The target is RidA from Bradyrhizobium, an enamine deaminase of the YjgF/YER057c/UK114 family that clears away reactive enamine intermediates. The binder is a nanobody, numbered sequentially along its chain rather than by an antibody scheme.

Target sequence: MSKSTNGATQRTAVYVSGMSFRGMPVPFGSRKGPLFASSGIPGSDPETELFPEDGALQVKFLFANIKRGIEAAGGSLEDIIKCTFHLRDEEIRQHLNASWEESFPDPASRPARHTLMLHNFPREIAVMAEFLAVLPAN

Starting nanobody: EVQLVESGGGLVQPGGSLRLSCAASDYTSNIYVMGWYRQAPGKGREFVAAISIGGDTDYADSVKGRFTISRDNSKNTVYLQMNSLRAEDTAVYYCAAALSDFPFFIYWGQGTQVTVSS

Folding the sequences together gives this model.
Amino acid sequence: MSKSTNGATQRTAVYVSGMSFRGMPVPFGSRKGPLFASSGIPGSDPETELFPEDGALQVKFLFANIKRGIEAAGGSLEDIIKCTFHLRDEEIRQHLNASWEESFPDPASRPARHTLMLHNFPREIAVMAEFLAVLPAN
Amino acid sequence: EVQLVESGGGLVQPGGSLRLSCAASDYTSNIYVMGWYRQAPGKGREFVAAISIGGDTDYADSVKGRFTISRDNSKNTVYLQMNSLRAEDTAVYYCAAALSDFPFFIYWGQGTQVTVSS
């Protein structure tokens, strides 16, 4: 009888400043083995945590936050296999597409993507995201 | 539309205490998290403390044990009790609020000055 159920398979939380829900028991994301899943990711300024009125700028900040979040988890953008986006309104989609192609320029290796309309959130939030990733073994 | 009004700032000697209050003007909104940030001259805005509608709290390391956040949900009011004040606590203190369980702050007060000097 030989069992190994130790820390190599244990779920661990990842916390990222400004994206670890202040005052709530919710991490930026969670890792078990190579699998990583993020919580909701905002389009807030990574330095100030403020939400700009300009939705296009929120999209740019969103992608910066995705990048610094996956890096804090120990991966890179190439480890992301799926993103889900929620948009406040349809005009945000063109800005989303531009940042998406900038982050994932090779069509042969782009992550899966699903884009939905944002509901039941304050109108100040133009966009949010979440992602799944397969991290390197290291 | 949520408006946040801070009060209770002032001048205090090192080792002294102050209590800040922040009242929200819109009781029809679901104010899920309230908190405090501060900004010292020439520095960026930094997190101080937060409290959820359920009473969970979070504190910056620099204020743990000295500051206590509390909340009266019936008045949509948050309080910050600041004890053992130090010169480095001198800053404008901003109240902040989040309206949903997606607790990123989107409403901000105008700020109240706290000055700690002998």

The site is almost all loop. One stretch of the target runs from Phe21 through Arg22, Gly23 and Met24 to Pro25, and another carries Glu49, Leu50 and Phe51, with Pro42 nearby. Phe121, Pro122 and Ile125 join a strand residue, Met128, to complete a largely hydrophobic surface.

At the start, the nanobody's CDR3 lays Phe102, Pro103, Phe104 and Ile106 across that surface. Tyr32 and Val33 in CDR1 meet the target's Met24, while Phe47 and Ala50 flank its Arg22. From the framework, Tyr37 hydrogen-bonds to the target's Glu49 and Trp108 rests on its Leu50.

Nothing here is measured in the lab: every structure and every effect is computed. Each mutant is built on, and compared with, the best design so far, which I call the template.

## Mutant 1: CDR2 and CDR3 together

S52G+I53S+S100G+F102Y: predicted binding holds about steady versus the template. The binder's Ser52 only grazes the target's Gly23, whereas Gly52 makes a backbone-to-backbone hydrogen bond with it. Tyr102 keeps the target's Phe121 and Met128 but trades Ile125 for Pro122. Positions 53 and 100 have no lasting contact before or after. The swaps could each be harmless or could be cancelling out, and none is kept.

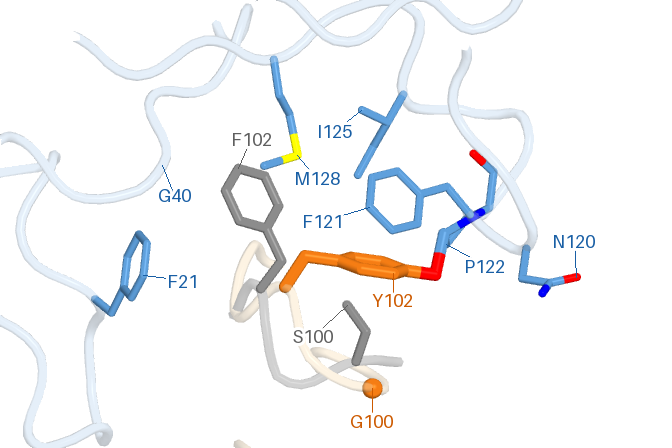
F102Y and S100G are shown with target residues including Phe121, Pro122, Ile125 and Met128, with old side chains in gray, new ones in orange and the target in blue. In every panel, a dashed line is a polar contact in that particular model; a bond that most other predictions lack is treated as absent in the text.

## Mutant 2: position 52

Introduce S52G alone and what you get is an improvement in predicted binding. The backbone hydrogen bond to the target's Gly23 appears again, and the binder's Phe102 also reaches the target's Phe51. Losing the serine side chain probably lets the two main chains approach closely enough to pair. It also suggests that the other swaps in the first mutant, taken together, offset this gain. S52G goes into the template.

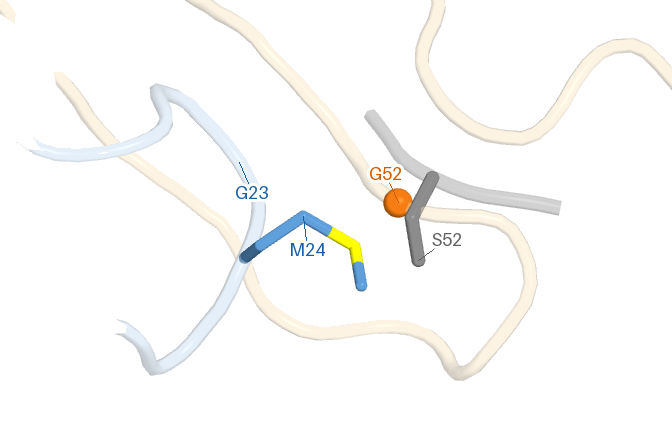
S52G is shown beside the target's Gly23 and Met24.

## Mutant 3: position 51

Swapped into the template, I51G does not appreciably alter predicted binding. Isoleucine and glycine alike only brush the target's Gly23, so the side chain seems to offer the interface little. The binder's Glu1 no longer sits near the like-charged Glu124 of the target, to no evident benefit. The template keeps Ile51.

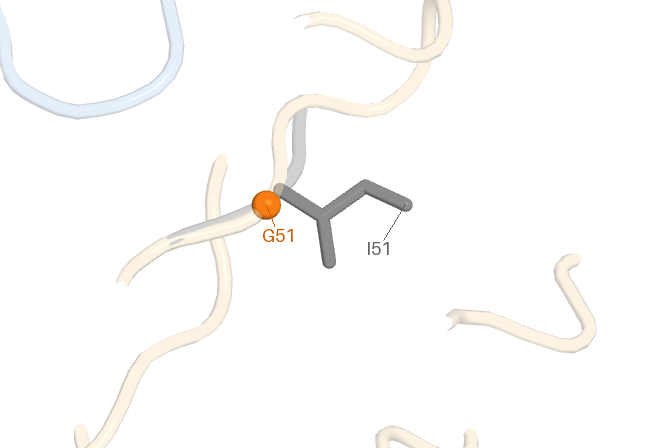
I51G is shown, with no target residue close enough to draw.

## Mutant 4: position 102

Introduced into the binder, F102W gives a predicted affinity that is compromised. Phe102 nestles among the target's Phe51, Phe121, Ile125 and Met128; tryptophan retains only Met128 and finds Gly40 instead. The binder's Phe104 also gives up the target's Phe21 for Met128. I read this as an indole too bulky for the phenyl ring's place, disturbing its neighbour as it settles elsewhere. Phe102 stays.

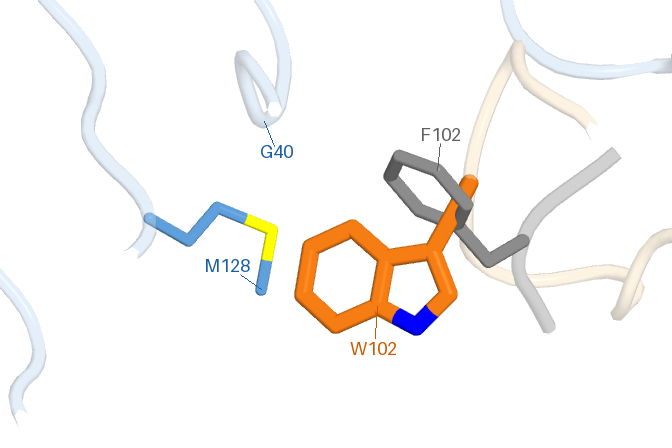
F102W is shown with the target's Gly40 and Met128, the old binder laid onto the new pose.

## Mutant 5: position 56

D56E: predicted binding deteriorates versus the template. Both acids lie against the target's Pro25, so the contacts do not explain the loss. A longer reach may be of little use to a carboxylate when the partner is a nonpolar ring. The swap is dropped.

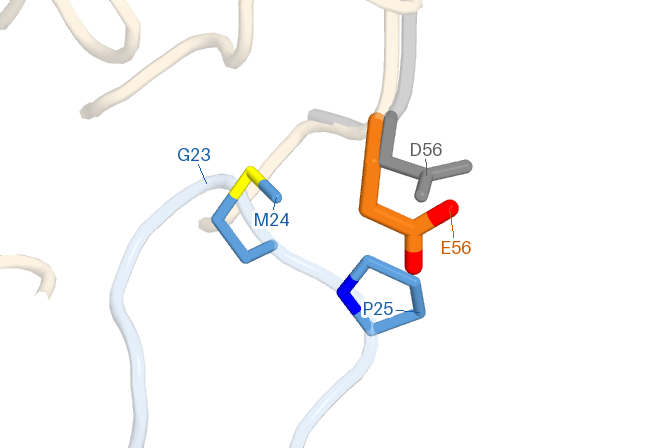
D56E is shown beside the target's Gly23, Met24 and Pro25.

## Mutant 6: positions 52, 56, 101 and 105

Introduce G52H+D56W+D101V+F105Q and you get a steep decline in predicted binding. The complex cannot be modelled with confidence, so only the old contacts can guide us. In the template, Gly52 pairs with the target's Gly23, Asp56 touches Pro25, Asp101 skims Asn120 and Phe121, and Phe105 lies against Arg22. Histidine could well crowd the backbone pairing, but no single swap can be blamed, and all are discarded.

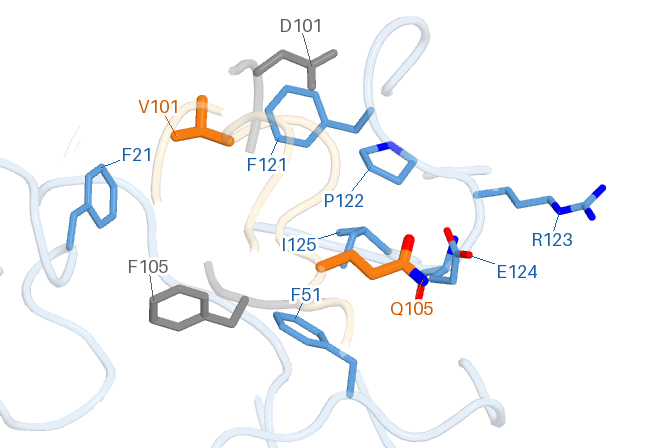
D101V and F105Q are shown near target residues including Phe21, Phe51, Phe121 and Pro122, with the mutant laid onto the earlier design's pose.

## Mutant 7: position 56

Swapped into the template, D56Y leaves predicted binding essentially unaltered. Where aspartate touches only the target's Pro25, tyrosine spreads over Gly23, Met24 and Pro25. Elsewhere, the binder's Phe102 loses the target's Phe121, and its Glu1 moves clear of Glu124. The position evidently has room for a ring, though the wider coverage may be offset by the loss in CDR3. The template is unchanged.

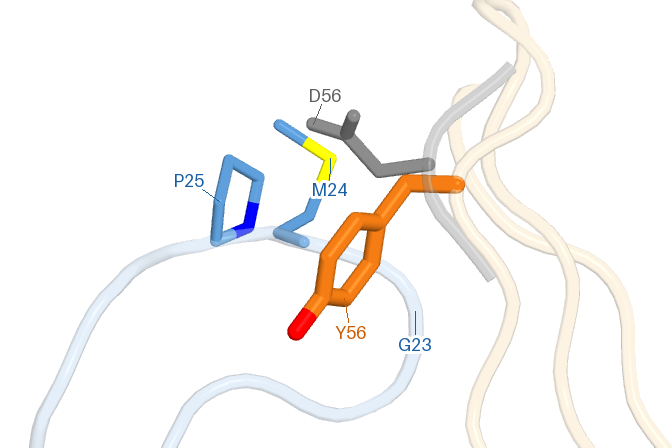
D56Y is shown with the target's Gly23, Met24 and Pro25.

## Mutant 8: position 56 and CDR3

Introduced into the binder, D56Q+D101Y+F102W+F105V gives a predicted affinity that is severely compromised. No reliable arrangement of the complex emerges. The swaps replace the binder's contacts with Pro25, Arg22 and the hydrophobic cluster around Phe121 all at once. F102W is already unfavourable alone and probably contributes, but the shares cannot be separated. None is carried forward.

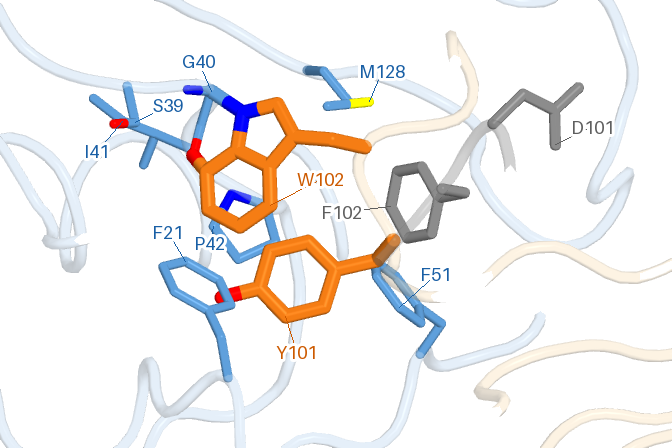
F102W and D101Y are shown with target residues including Phe21, Pro42, Phe51 and Met128.

## Mutant 9: position 101

D101N: predicted binding deteriorates versus the template. Asp101 has only a glancing contact with the target's Asn120 and Phe121, and asparagine holds none, yet the whole nanobody shifts. Its Tyr32 gains the target's Pro25, and Val33 and Tyr37 gain Phe21. In exchange, Tyr37 loses Glu49, hydrogen bond included, and Ala50 leaves Arg22. The aspartate may help set the shape of CDR3, though its own contacts cannot establish that. Asp101 stays.

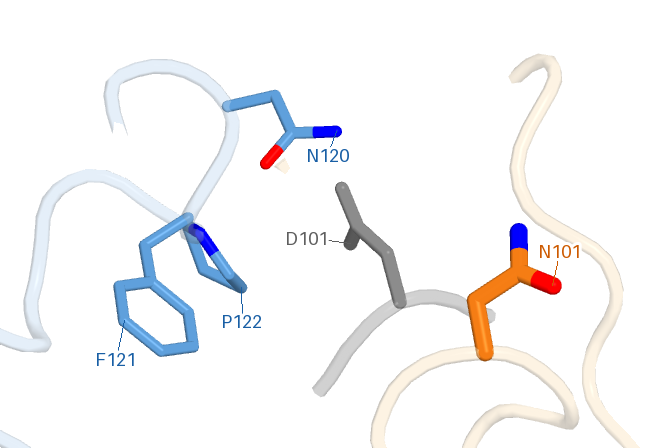
D101N is shown near the target's Asn120, Phe121 and Pro122.

## Mutant 10: position 51

Introduce I51E and what you get is a decline in predicted binding. The faint contact with the target's Gly23 disappears, and the nanobody shifts with the same gains and losses as for D101N, including the bond from its Tyr37 to Glu49. Since glycine is tolerated here, missing isoleucine bulk is an unlikely cause. More plausibly, a charge sits poorly at a position that usually faces into the nanobody's core. The swap is not kept.

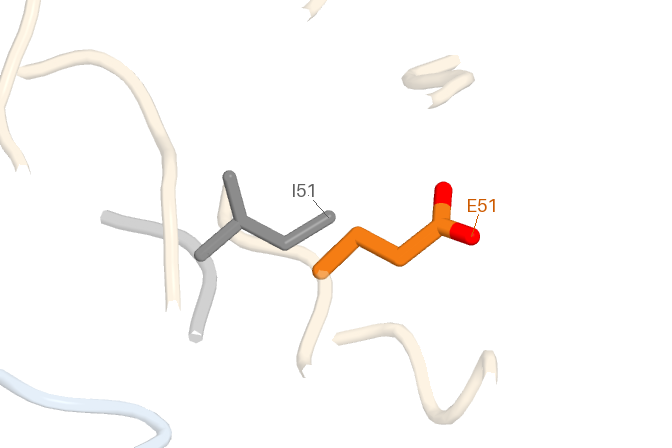
I51E is shown, with no target residue within drawing range.

## Mutant 11: position 99

Swapped into the template, L99I impairs predicted binding. Leucine only brushes the target's Pro122, while isoleucine sits firmly against it, so the contacts alone would suggest the opposite result. Branching next to the backbone might constrain CDR3 unhelpfully, but that is conjecture. Leu99 remains.

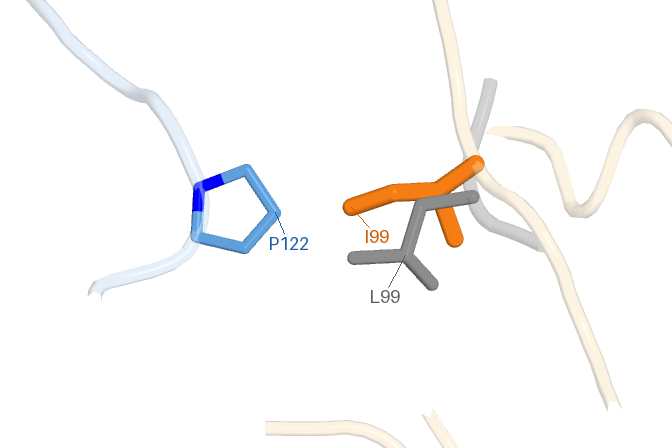
L99I is shown beside the target's Pro122.

## Mutant 12: CDR1 and CDR2 together

Introduced into the binder, Y32M+V33A+D56L+D58E gives a predicted affinity that is improved. Tyr32 has no stable contact in the current template, whereas Met32 reaches the target's Met24, which Ala33 still touches as valine did. Leu56 extends the aspartate's contact with Pro25 across Gly23 and Met24. Asp58 merely skims Arg22 and Gly23, but Glu58 lies along Arg22, forms a salt bridge with it and hydrogen-bonds to the backbone of Gly23.

The chemistry makes sense: nonpolar side chains cover methionine and proline, and an acid one methylene longer reaches the arginine. No swap is isolated, though, and tyrosine covers the same residues from position 56 without a net gain. The credit goes to the set, which becomes the new template.

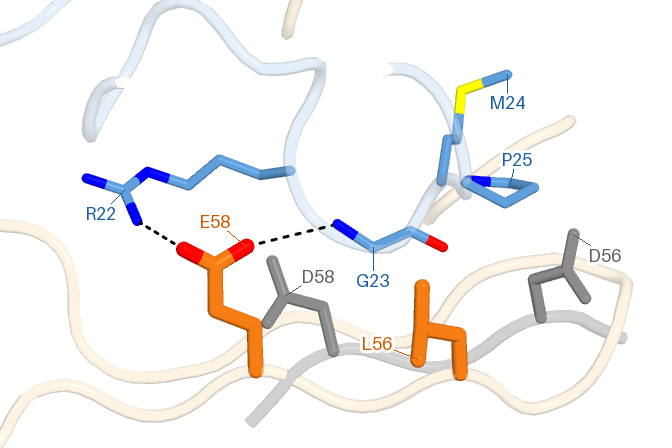
D56L and D58E are shown with the target's Arg22, Gly23, Met24 and Pro25.

## Mutant 13: position 58 and CDR3

E58Q+F102Q+F104H+I106L: predicted binding deteriorates sharply versus the template. There is no trustworthy model of the bound state. Gln58 lacks the charge for the salt bridge to the target's Arg22. Polar side chains also replace Phe102, which sits in the cluster around the target's Phe121, and Phe104, which meets Phe21, Pro42 and Phe51. Leu106 changes the shape offered to Phe51 and Pro122. Any of these could matter, and all are dropped.

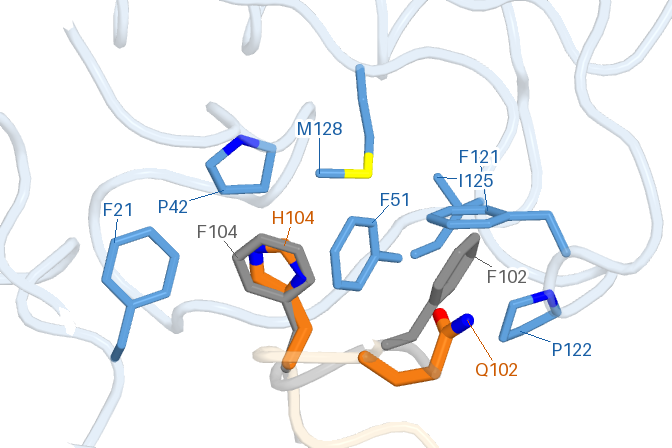
F104H and F102Q are shown among target residues including Phe21, Pro42, Phe51, Phe121 and Met128.

## Mutant 14: position 102

Introduce F102Y and you get a large decline in predicted binding. In this template, Phe102 contacts the target's Phe121, Pro122, Ile125 and Met128. Tyrosine keeps only Pro122 and hydrogen-bonds to the backbone of Asn120. The hydroxyl seems to draw the ring out of its hydrophobic seat, a poor exchange. The same swap appears in the neutral first mutant, where it retains more contacts and S52G may mask a cost. Phe102 stays.

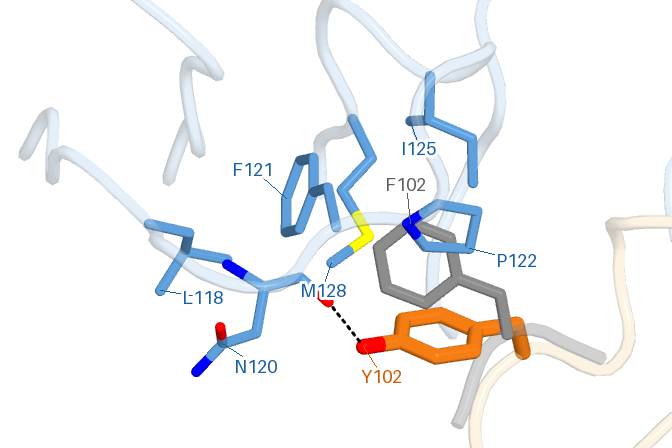
F102Y is shown with target residues including Asn120, Phe121, Pro122, Ile125 and Met128.

## Mutant 15: position 100

Swapped into the template, S100G makes no real difference to predicted binding. Neither residue holds a contact with the target, and although the binder's Leu56 slips off Gly23, little seems to follow from it. The template keeps serine.

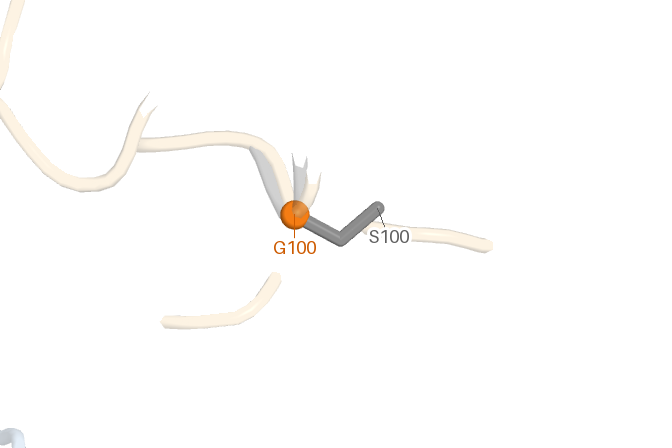
S100G is shown, with no target residue near enough to appear.

## Mutant 16: position 106

Introduced into the binder, I106M gives a predicted affinity that is compromised. Isoleucine sits against the target's Phe51 and Pro122, while methionine meets Phe21 and Met24 in a shifted complex. The binder's Phe104 gains Ile125, but its Phe102 loses that residue, Arg45 loses Leu50, and Leu56 loses Met24. A compact, branched side chain probably holds the register better than a long, flexible one. Ile106 is retained.

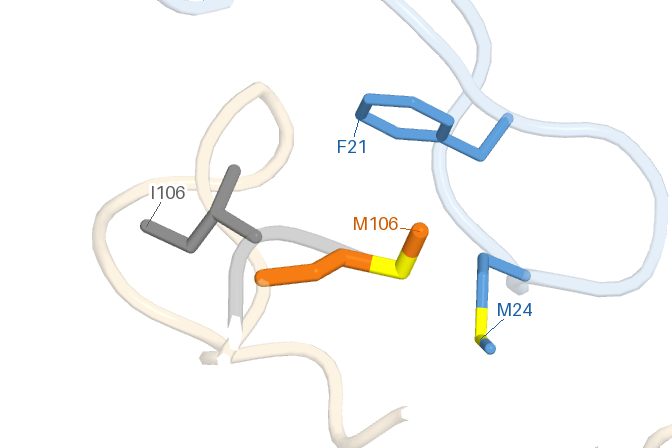
I106M is shown with the target's Phe21 and Met24, the old binder laid onto the new pose.

## Mutant 17: all three CDRs

M32F+L56D+E58D+F102D: predicted binding falls far below the template's. The binder cannot be placed with any confidence. Returning positions 56 and 58 to aspartate presumably sacrifices coverage of the target's Met24 and the salt bridge to Arg22, while Phe32 changes another Met24 contact. Asp102 would put a charge in the hydrophobic cluster, which makes it my main suspect, although it is not tested alone. None is kept.

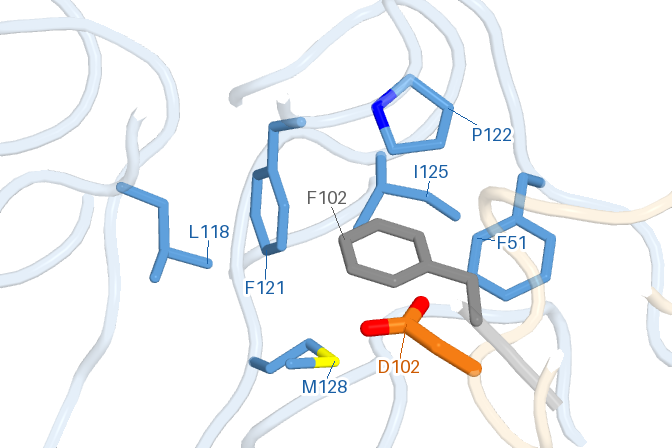
F102D is shown near target residues including Phe121, Pro122, Ile125 and Met128, with the mutant laid onto the earlier design's pose.

## The best design

The best design is mutant 12, which carries Y32M+V33A+S52G+D56L+D58E relative to the start. Its predicted binding is far better than the starting nanobody's, although the modelled interface is only moderately confident.

Final sequence: EVQLVESGGGLVQPGGSLRLSCAASDYTSNIMAMGWYRQAPGKGREFVAAIGIGGLTEYADSVKGRFTISRDNSKNTVYLQMNSLRAEDTAVYYCAAALSDFPFFIYWGQGTQVTVSS

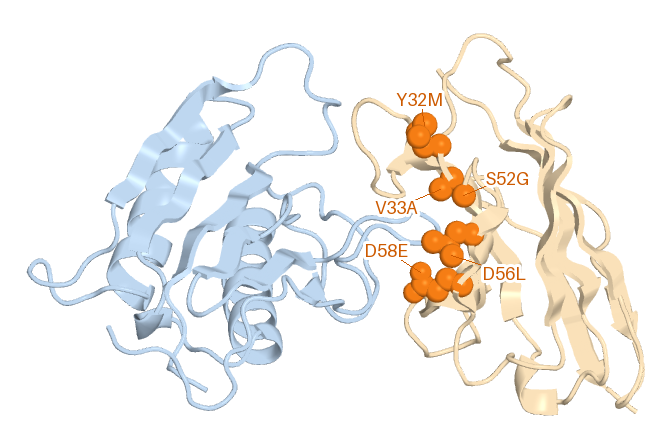
The whole final complex is shown with the target in pale blue, the binder in pale orange and the side chains that differ from the start as orange spheres.

## What this target wants

The predictions favor a hydrophobic CDR3 of the original shape: Phe102 in the cluster around the target's Phe121 and Met128, Phe104 against Phe21, Pro42 and Phe51, and Ile106 against Phe51 and Pro122. The framework supports it, with Tyr37 bonded to the target's Glu49 and Arg45 and Trp108 on Leu50.

Along the target's loop from Arg22 to Pro25, they favor glycine at binder position 52 for backbone pairing with Gly23. As a set, they also favor nonpolar Met32, Ala33 and Leu56 around Met24, with Glu58 reaching Arg22.

They argue against tryptophan or tyrosine at 102, methionine at 106, and glutamate at 51 or 56. Even the conservative L99I and D101N cost predicted binding, while glycine at 51 or 100 is tolerated without gain. An added contact or hydrogen bond is not enough in itself, especially if it comes at the expense of the CDR3 packing.